The target was a ComEA family DNA-binding protein from Aliamphritea.

Target sequence: MYIWKYLQTVLISFFLIASAFTSAGNHQLDINTASAVQFAEHLNGVGAKKATAIVAYREQLGGFTDLEQLKDVKGIGEGIFAKNRDRIMLSLPAAPASGPEMKPEAESEPAS

Starting nanobody (VHH), numbered sequentially along the chain: QVKLEESGGGLVQAGRSLRLSCAASEHWDNILQMGWFRQAPGKERESVAVIRMDDGSTSYADSVKGRFTISRDNAKKTLYLQMNSLKPEDTAVYYCAALDKYSRTKPSWGQGTQVTVSS

Computed backbone of the complex, before any changes:
Amino acid sequence: MYIWKYLQTVLISFFLIASAFTSAGNHQLDINTASAVQFAEHLNGVGAKKATAIVAYREQLGGFTDLEQLKDVKGIGEGIFAKNRDRIMLSLPAAPASGPEMKPEAESEPAS
Amino acid sequence: QVKLEESGGGLVQAGRSLRLSCAASEHWDNILQMGWFRQAPGKERESVAVIRMDDGSTSYADSVKGRFTISRDNAKKTLYLQMNSLKPEDTAVYYCAALDKYSRTKPSWGQGTQVTVSS
């Protein structure tokens, strides 16, 4: 029974992949829904390392609220931003899923 | 560019209700999404509820599901947030946001309305 709980967590991750197929086809990537793979494939001057940093910063912010915030990502400055300005857009950030109030040690045994 | 004006905030006891309003003075028909965000003292601004204007679909933060309802009135060009069963943790400045469907570069924001929930 507990194995299915871990599978549910993995399934939530796969829902993000399904939403990638709903892109407008307008050459503009939504920076709040794009995967790291999509960033790396779609943006000029952005490889796997920078794409991962974009996703990490998006998670830290709880979603982007201004395209200019991409310039706050390590390795993305004015030059790379300007090259891609017409290739990106945003949606309003999704509401946060779970709060930080959960006790982290209650649900897991730290296996080393 | 959409201009937004929030109202309906105030001081209220825990367990009570408030309804926030956000009037859009111009460009209502150009809005793709609207939403409510909040910022508590010392915290980052967080999304509370978002509605898509084309199909009415909504999303809510887990902390407000079942208590808050986002809605709109197209005739009055107004967005609402009905806040029921208020808790002290809901104390924040609440901001209305609107994203233009043609530009999608950054939302327009209202000035905010204070909601304070006393125990």

Every structure and binding outcome described here was predicted by computation rather than measured.

With G35S and R104K in the binder, the complex was predicted to be far less stable, and the starting design remained the parent. In CDR1, Gly35 had grazed target Leu92, while Arg104 in CDR3 had rested against target Met89 and hydrogen-bonded to Leu90, backbone to backbone. The mutant could not be placed reliably on the target, and neither mutation could be blamed individually.

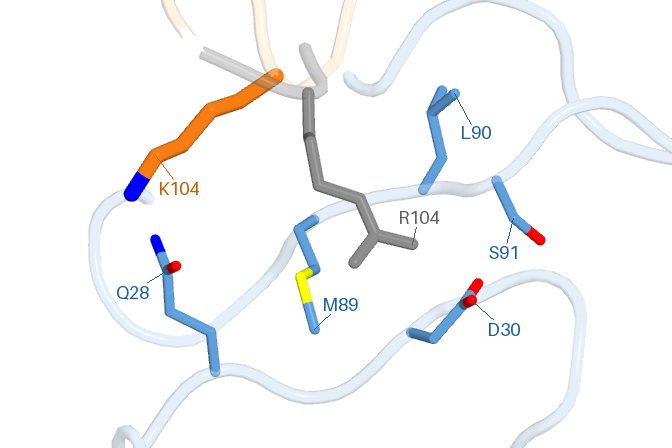
R104K laid onto the parent's pose, with the old side chain in gray, the new one in orange, and target residues including Asp30, Met89 and Leu90 in blue. Throughout, dashed lines are the polar contacts of just the one model drawn; some don't hold up in repeat predictions, and the text doesn't count them.

L99F yielded a binder expected to grip the target far less firmly than the parent. Leu99 in CDR3 had lain against the target loop at Leu90, Ser91 and Leu92, whereas the mutant had no dependable binding mode. Phenylalanine is also hydrophobic, so its larger, rigid ring may have been the wrong shape for this site.

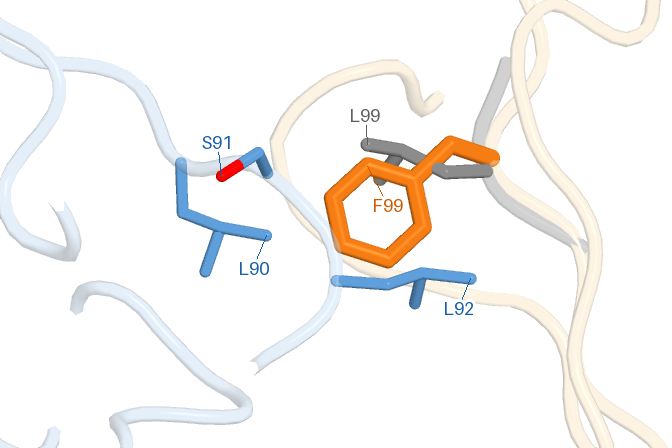
L99F superimposed on the parent's pose, beside target Leu90, Ser91 and Leu92.

L99S made predicted binding much weaker. No convincing complex emerged for this mutant. A small, polar serine presumably could not replace the nonpolar surface that leucine offered to target Leu90 and Leu92, which suggested that the position tolerated a loss of bulk as poorly as a gain.

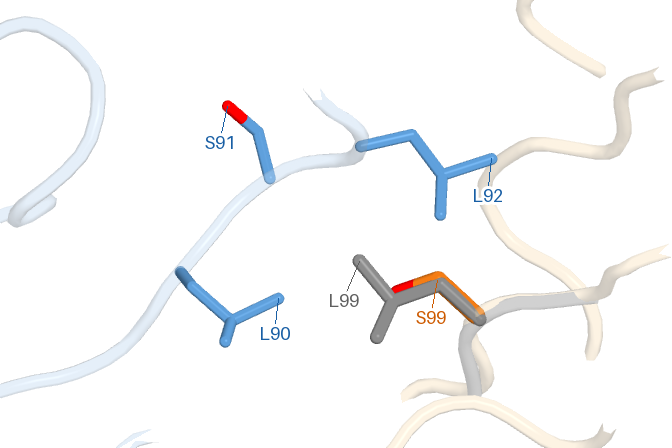
L99S laid onto the parent's pose, with target Leu90, Ser91 and Leu92.

For K106M with P107L, the predicted effect was weaker binding. In the parent's CDR3, Lys106 had leaned on target Asp66 and Pro107 on target Leu92, but the mutant's placement was uncertain. Losing a positive charge beside the aspartate, or the backbone restraint of proline, could each have contributed.

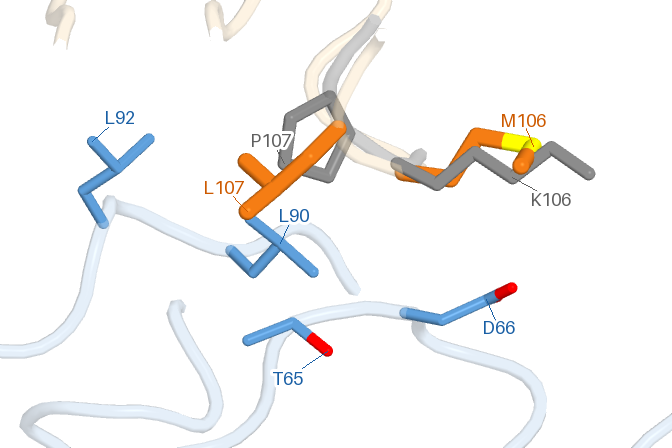
K106M and P107L with target Thr65, Asp66, Leu90 and Leu92.

Q33M amounted to a large predicted setback. Gln33 in CDR1 had both packed against target Leu92 and hydrogen-bonded to its backbone. Methionine has a similar length but lacks the amide, so loss of that bond was a plausible cause, although the modelled complex was too uncertain to confirm it.

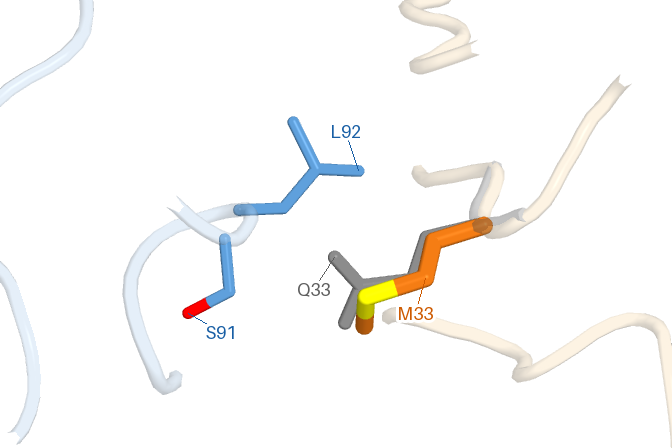
Q33M overlaid on the parent's pose, near target Ser91 and Leu92.

Once the binder acquired Q33F and T105S, the modelled complex became far less stable. The mutant adopted no well-defined orientation. Phenylalanine could not reproduce the hydrogen bond from Gln33 to target Leu92, while serine removed a methyl group from CDR3 Thr105, a contact partner of target Leu67. This mutant alone could not separate the two effects.

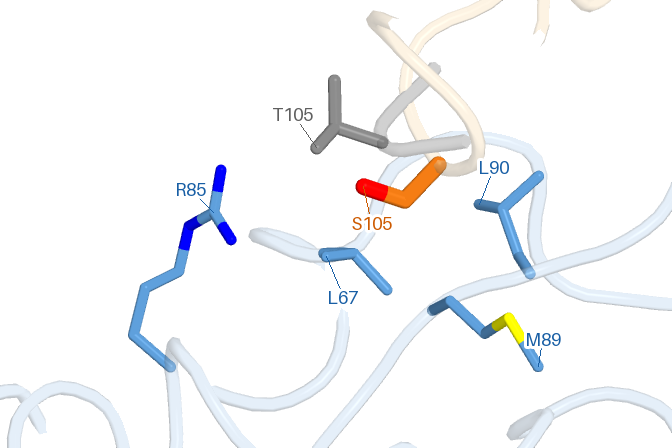
T105S laid onto the parent's pose, among target Leu67, Arg85, Met89 and Leu90.

K106Y gave a binder predicted to hold the target much more loosely. The flexible lysine had lain against target Asp66, and no trustworthy arrangement was found with tyrosine. Both mutants lacking Lys106 had fared poorly, consistent with a preference for positive charge beside this acidic residue.

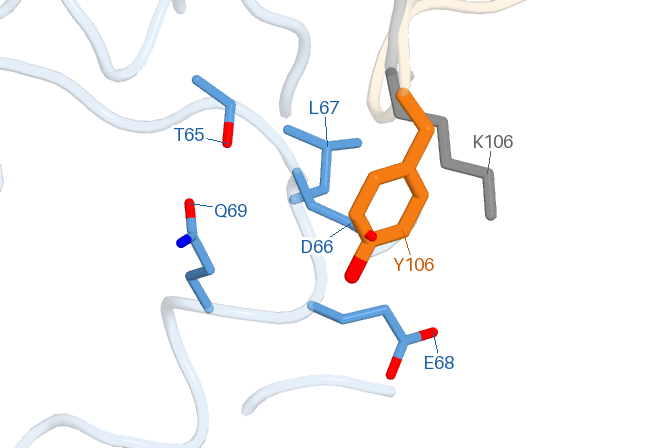
K106Y superimposed on the parent's pose, alongside target Thr65 through Gln69.

Q33Y greatly weakened computed binding. The mutant's position on the target was unresolved. Tyrosine can form hydrogen bonds, but its hydroxyl sits at the end of a bulky ring and probably could not meet the backbone of target Leu92 as the glutamine amide had.

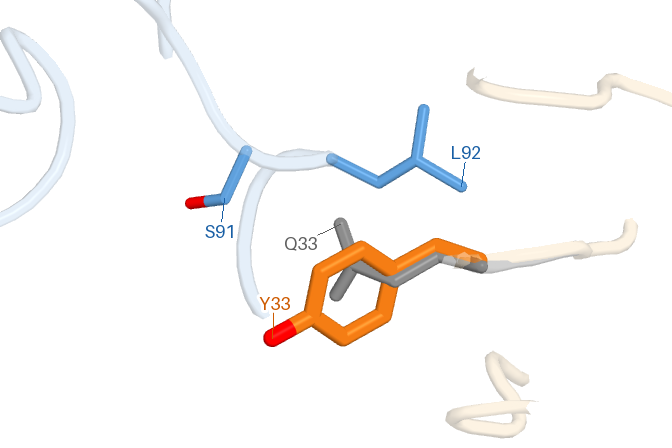
Q33Y laid onto the parent's pose, near target Ser91 and Leu92.

The expected effect of L32F was much stronger binding, and this mutant became the parent. Leu32 in CDR1 had made no lasting contact with the target, and phenylalanine only brushed target Ser91. Meanwhile, framework Ser47 lost its packing against target Ala95. These contacts did not explain the gain, although the ring may have steadied the loop carrying Gln33.

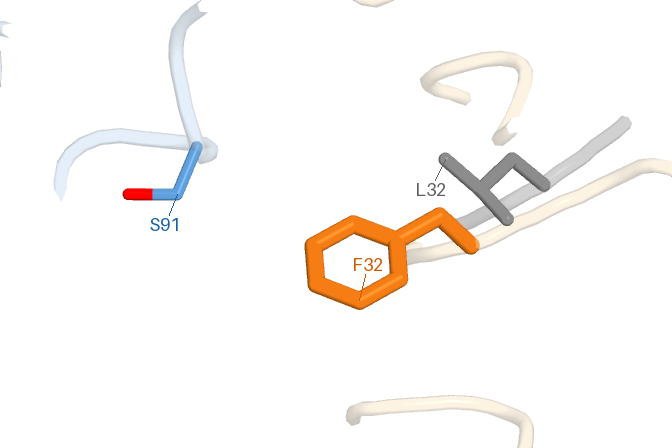
L32F beside target Ser91.

For L99I, the prediction was a large setback against the new parent. Isoleucine still touched target Leu90 and Leu92 but no longer Ser91, while binder Ser47 regained its packing against target Ala95. Isoleucine matches leucine in size but branches nearer the backbone. Together with L99F and L99S, this suggested that the site depended on leucine's particular shape.

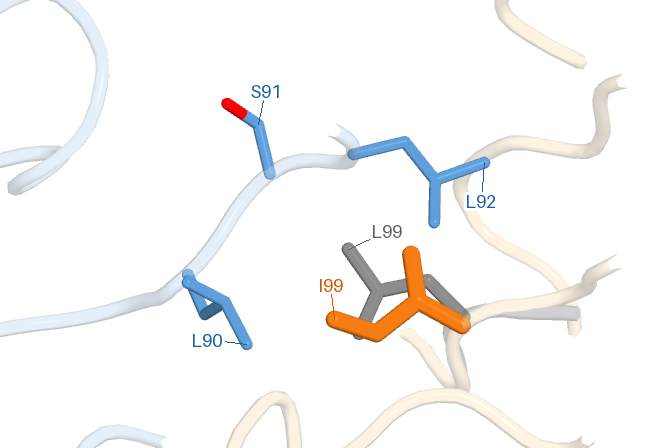
L99I with target Leu90, Ser91 and Leu92.

With D100P in the binder, the complex was predicted to be more stable, and the mutation was carried forward alongside L32F. Neither aspartate nor proline at this CDR3 position engaged the target consistently, so the contacts offered no explanation. Proline restricts the backbone and may have helped hold neighbouring Leu99 in place.

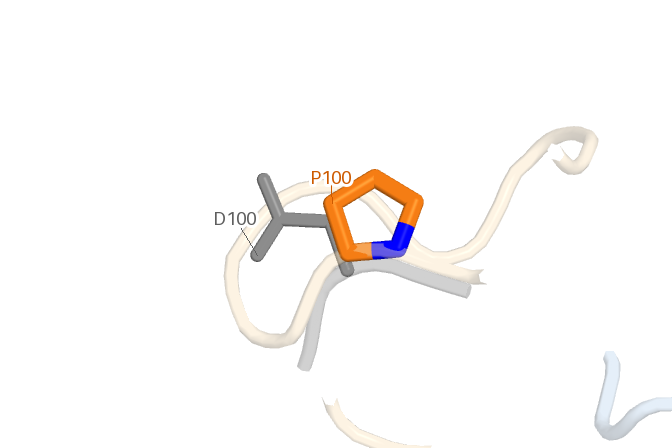
D100P, with no target residue near enough to be drawn.

R52K and T105S yielded a binder expected to grip about as firmly as the parent, and neither was retained. Position 52 in CDR2 had no persistent target contact with either side chain. Ser105 preserved both the packing against target Leu67 and the main-chain hydrogen bond to it. The threonine methyl thus seemed dispensable, pointing to Q33F as the likelier cause of the earlier loss with T105S, albeit in a different parent.

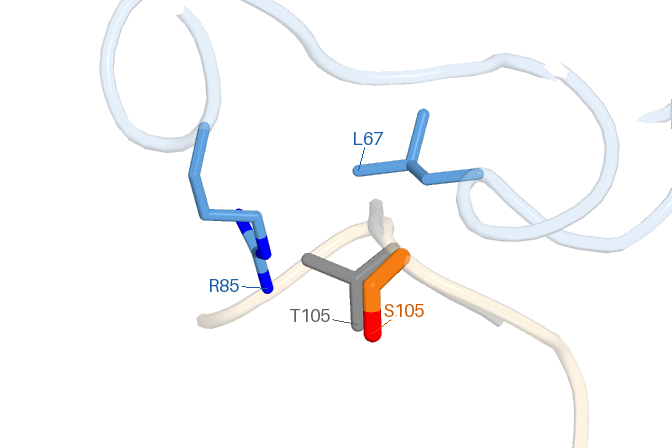
T105S with target Leu67 and Arg85.

N30S together with P107V made predicted binding stronger, and both passed into the parent. Position 30 in CDR1 made no regular target contact before or after. Val107 kept proline's contact with target Leu92, and added packing against target Thr65 and a main-chain hydrogen bond to it. Nearby, binder Lys106 formed a salt bridge with target Asp66 and binder Thr105 reached target Arg85, while binder Gln33 lost a contact with target Ser91. Valine has the backbone NH that proline lacks, which plausibly allowed the new hydrogen bond, but neither mutation was tested alone.

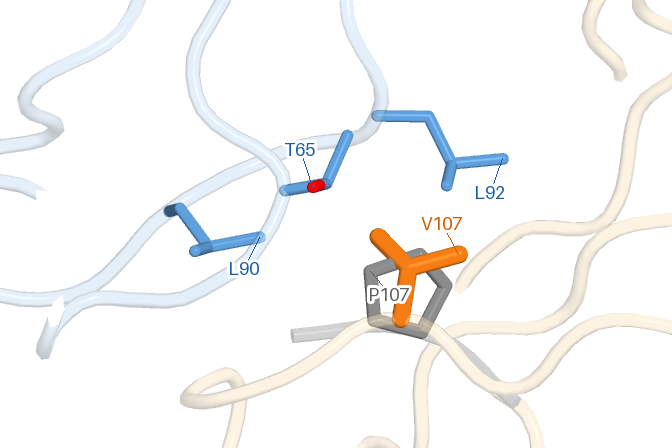
P107V with target Thr65, Leu90 and Leu92, the earlier binder laid onto the new pose.

R52K on its own was predicted to leave binding about the same, and the parent was kept. Neither arginine nor lysine settled against the target. This agreed with the earlier double mutant, and was unsurprising for an exchange that conserved charge outside the interface.

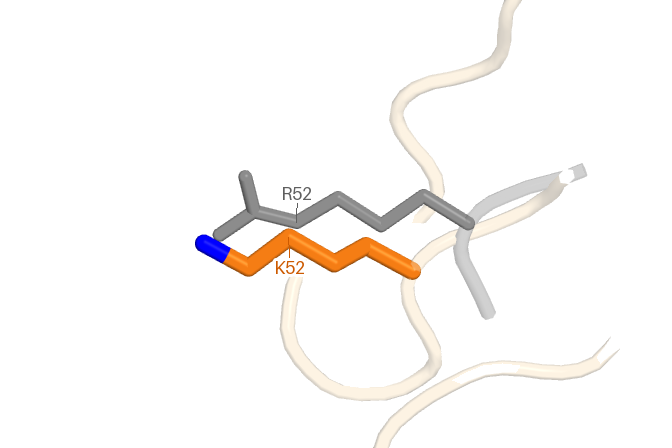
R52K, with no target residue close enough to appear.

G56R with V107A represented a predicted setback. Gly56 in CDR2 had skimmed target Lys103, whereas arginine found no stable partner. Ala107 kept the main-chain bond to target Thr65 but lost valine's packing against Thr65 and Leu92. Binder Thr105 also parted from target Arg85, although binder Gln33 and Ala97 gained contacts with target Ser91 and Leu92, respectively. The smaller side chain at 107 may have been responsible, but an effect of placing arginine near a target lysine could not be excluded.

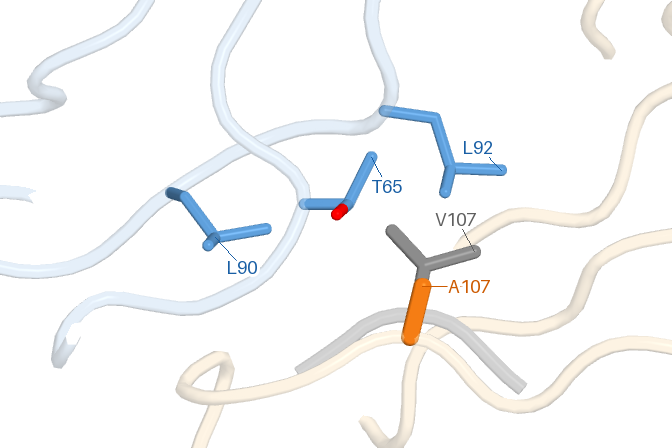
V107A with target Thr65, Leu90 and Leu92.

When the binder acquired D29S, the modelled complex was about as stable as before, and the mutation was not kept. Neither residue at this CDR1 position made sustained contact with the target, so the negative charge appeared to matter little.

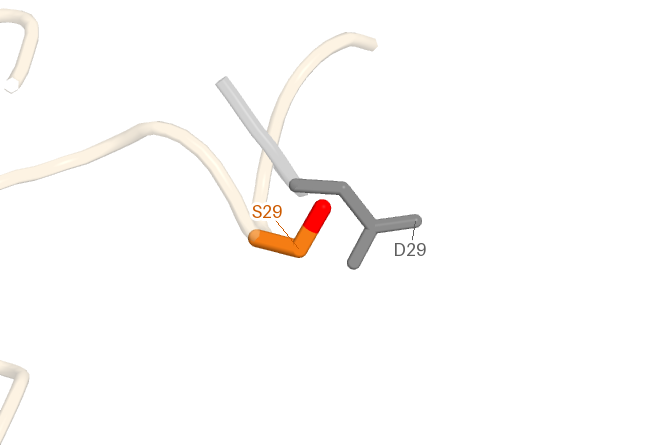
D29S, with no target residue within drawing range.

The best design overall carried N30S, L32F, D100P and P107V. It was predicted to bind far better than the starting nanobody, and its interface was modelled with confidence.

Final sequence: QVKLEESGGGLVQAGRSLRLSCAASEHWDSIFQMGWFRQAPGKERESVAVIRMDDGSTSYADSVKGRFTISRDNAKKTLYLQMNSLKPEDTAVYYCAALPKYSRTKVSWGQGTQVTVSS

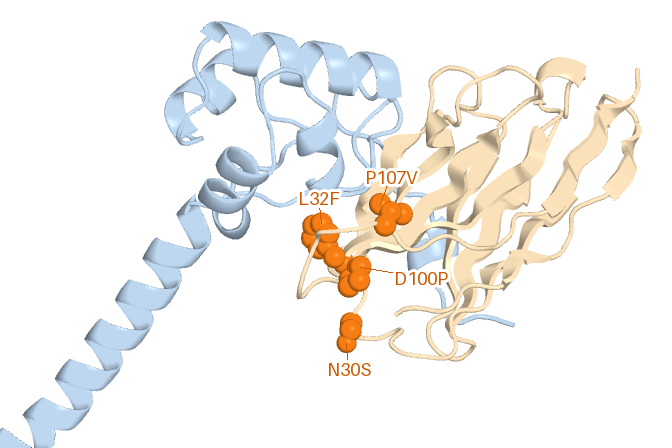
The whole final complex, with the target in pale blue, the binder in pale orange, and side chains that differ from the start as orange spheres.

Taken together, the predictions favored a binder that surrounded target Leu92 with nonpolar surface while hydrogen-bonding to the backbone of the same loop. Binder Gln33, Phe37, Val50, Leu99 and Val107 all packed around that leucine, and binder Ser47 bonded to the backbone of target Pro93 and Ala95. Among the residues tried, position 99 called for leucine, with larger, smaller and differently branched side chains all faring far worse. Position 33 called for glutamine, probably for its amide, over methionine or an aromatic ring.

Further along CDR3, the models favored backbone pairing supported by complementary charge. Binder Arg104, Thr105 and Val107 bonded to the main chain of target Leu90, Leu67 and Thr65, respectively, with framework Trp109 also resting on Thr65. Binder Arg104 and Lys106 formed salt bridges with target Asp30 and Asp66, and both seemed best left in place, although Arg104 was never changed alone. Position 105 appeared to accept serine or threonine, while position 107 seemed best served by valine, which combines a free backbone NH with more nonpolar bulk than alanine.

Beyond these contacts, the predictions favored phenylalanine at binder position 32 and proline at 100, each adjacent to a sensitive residue and making little or no contact itself. Against this target, the more productive course was to avoid replacing Gln33, Leu99 and Lys106, and to vary their neighbours instead.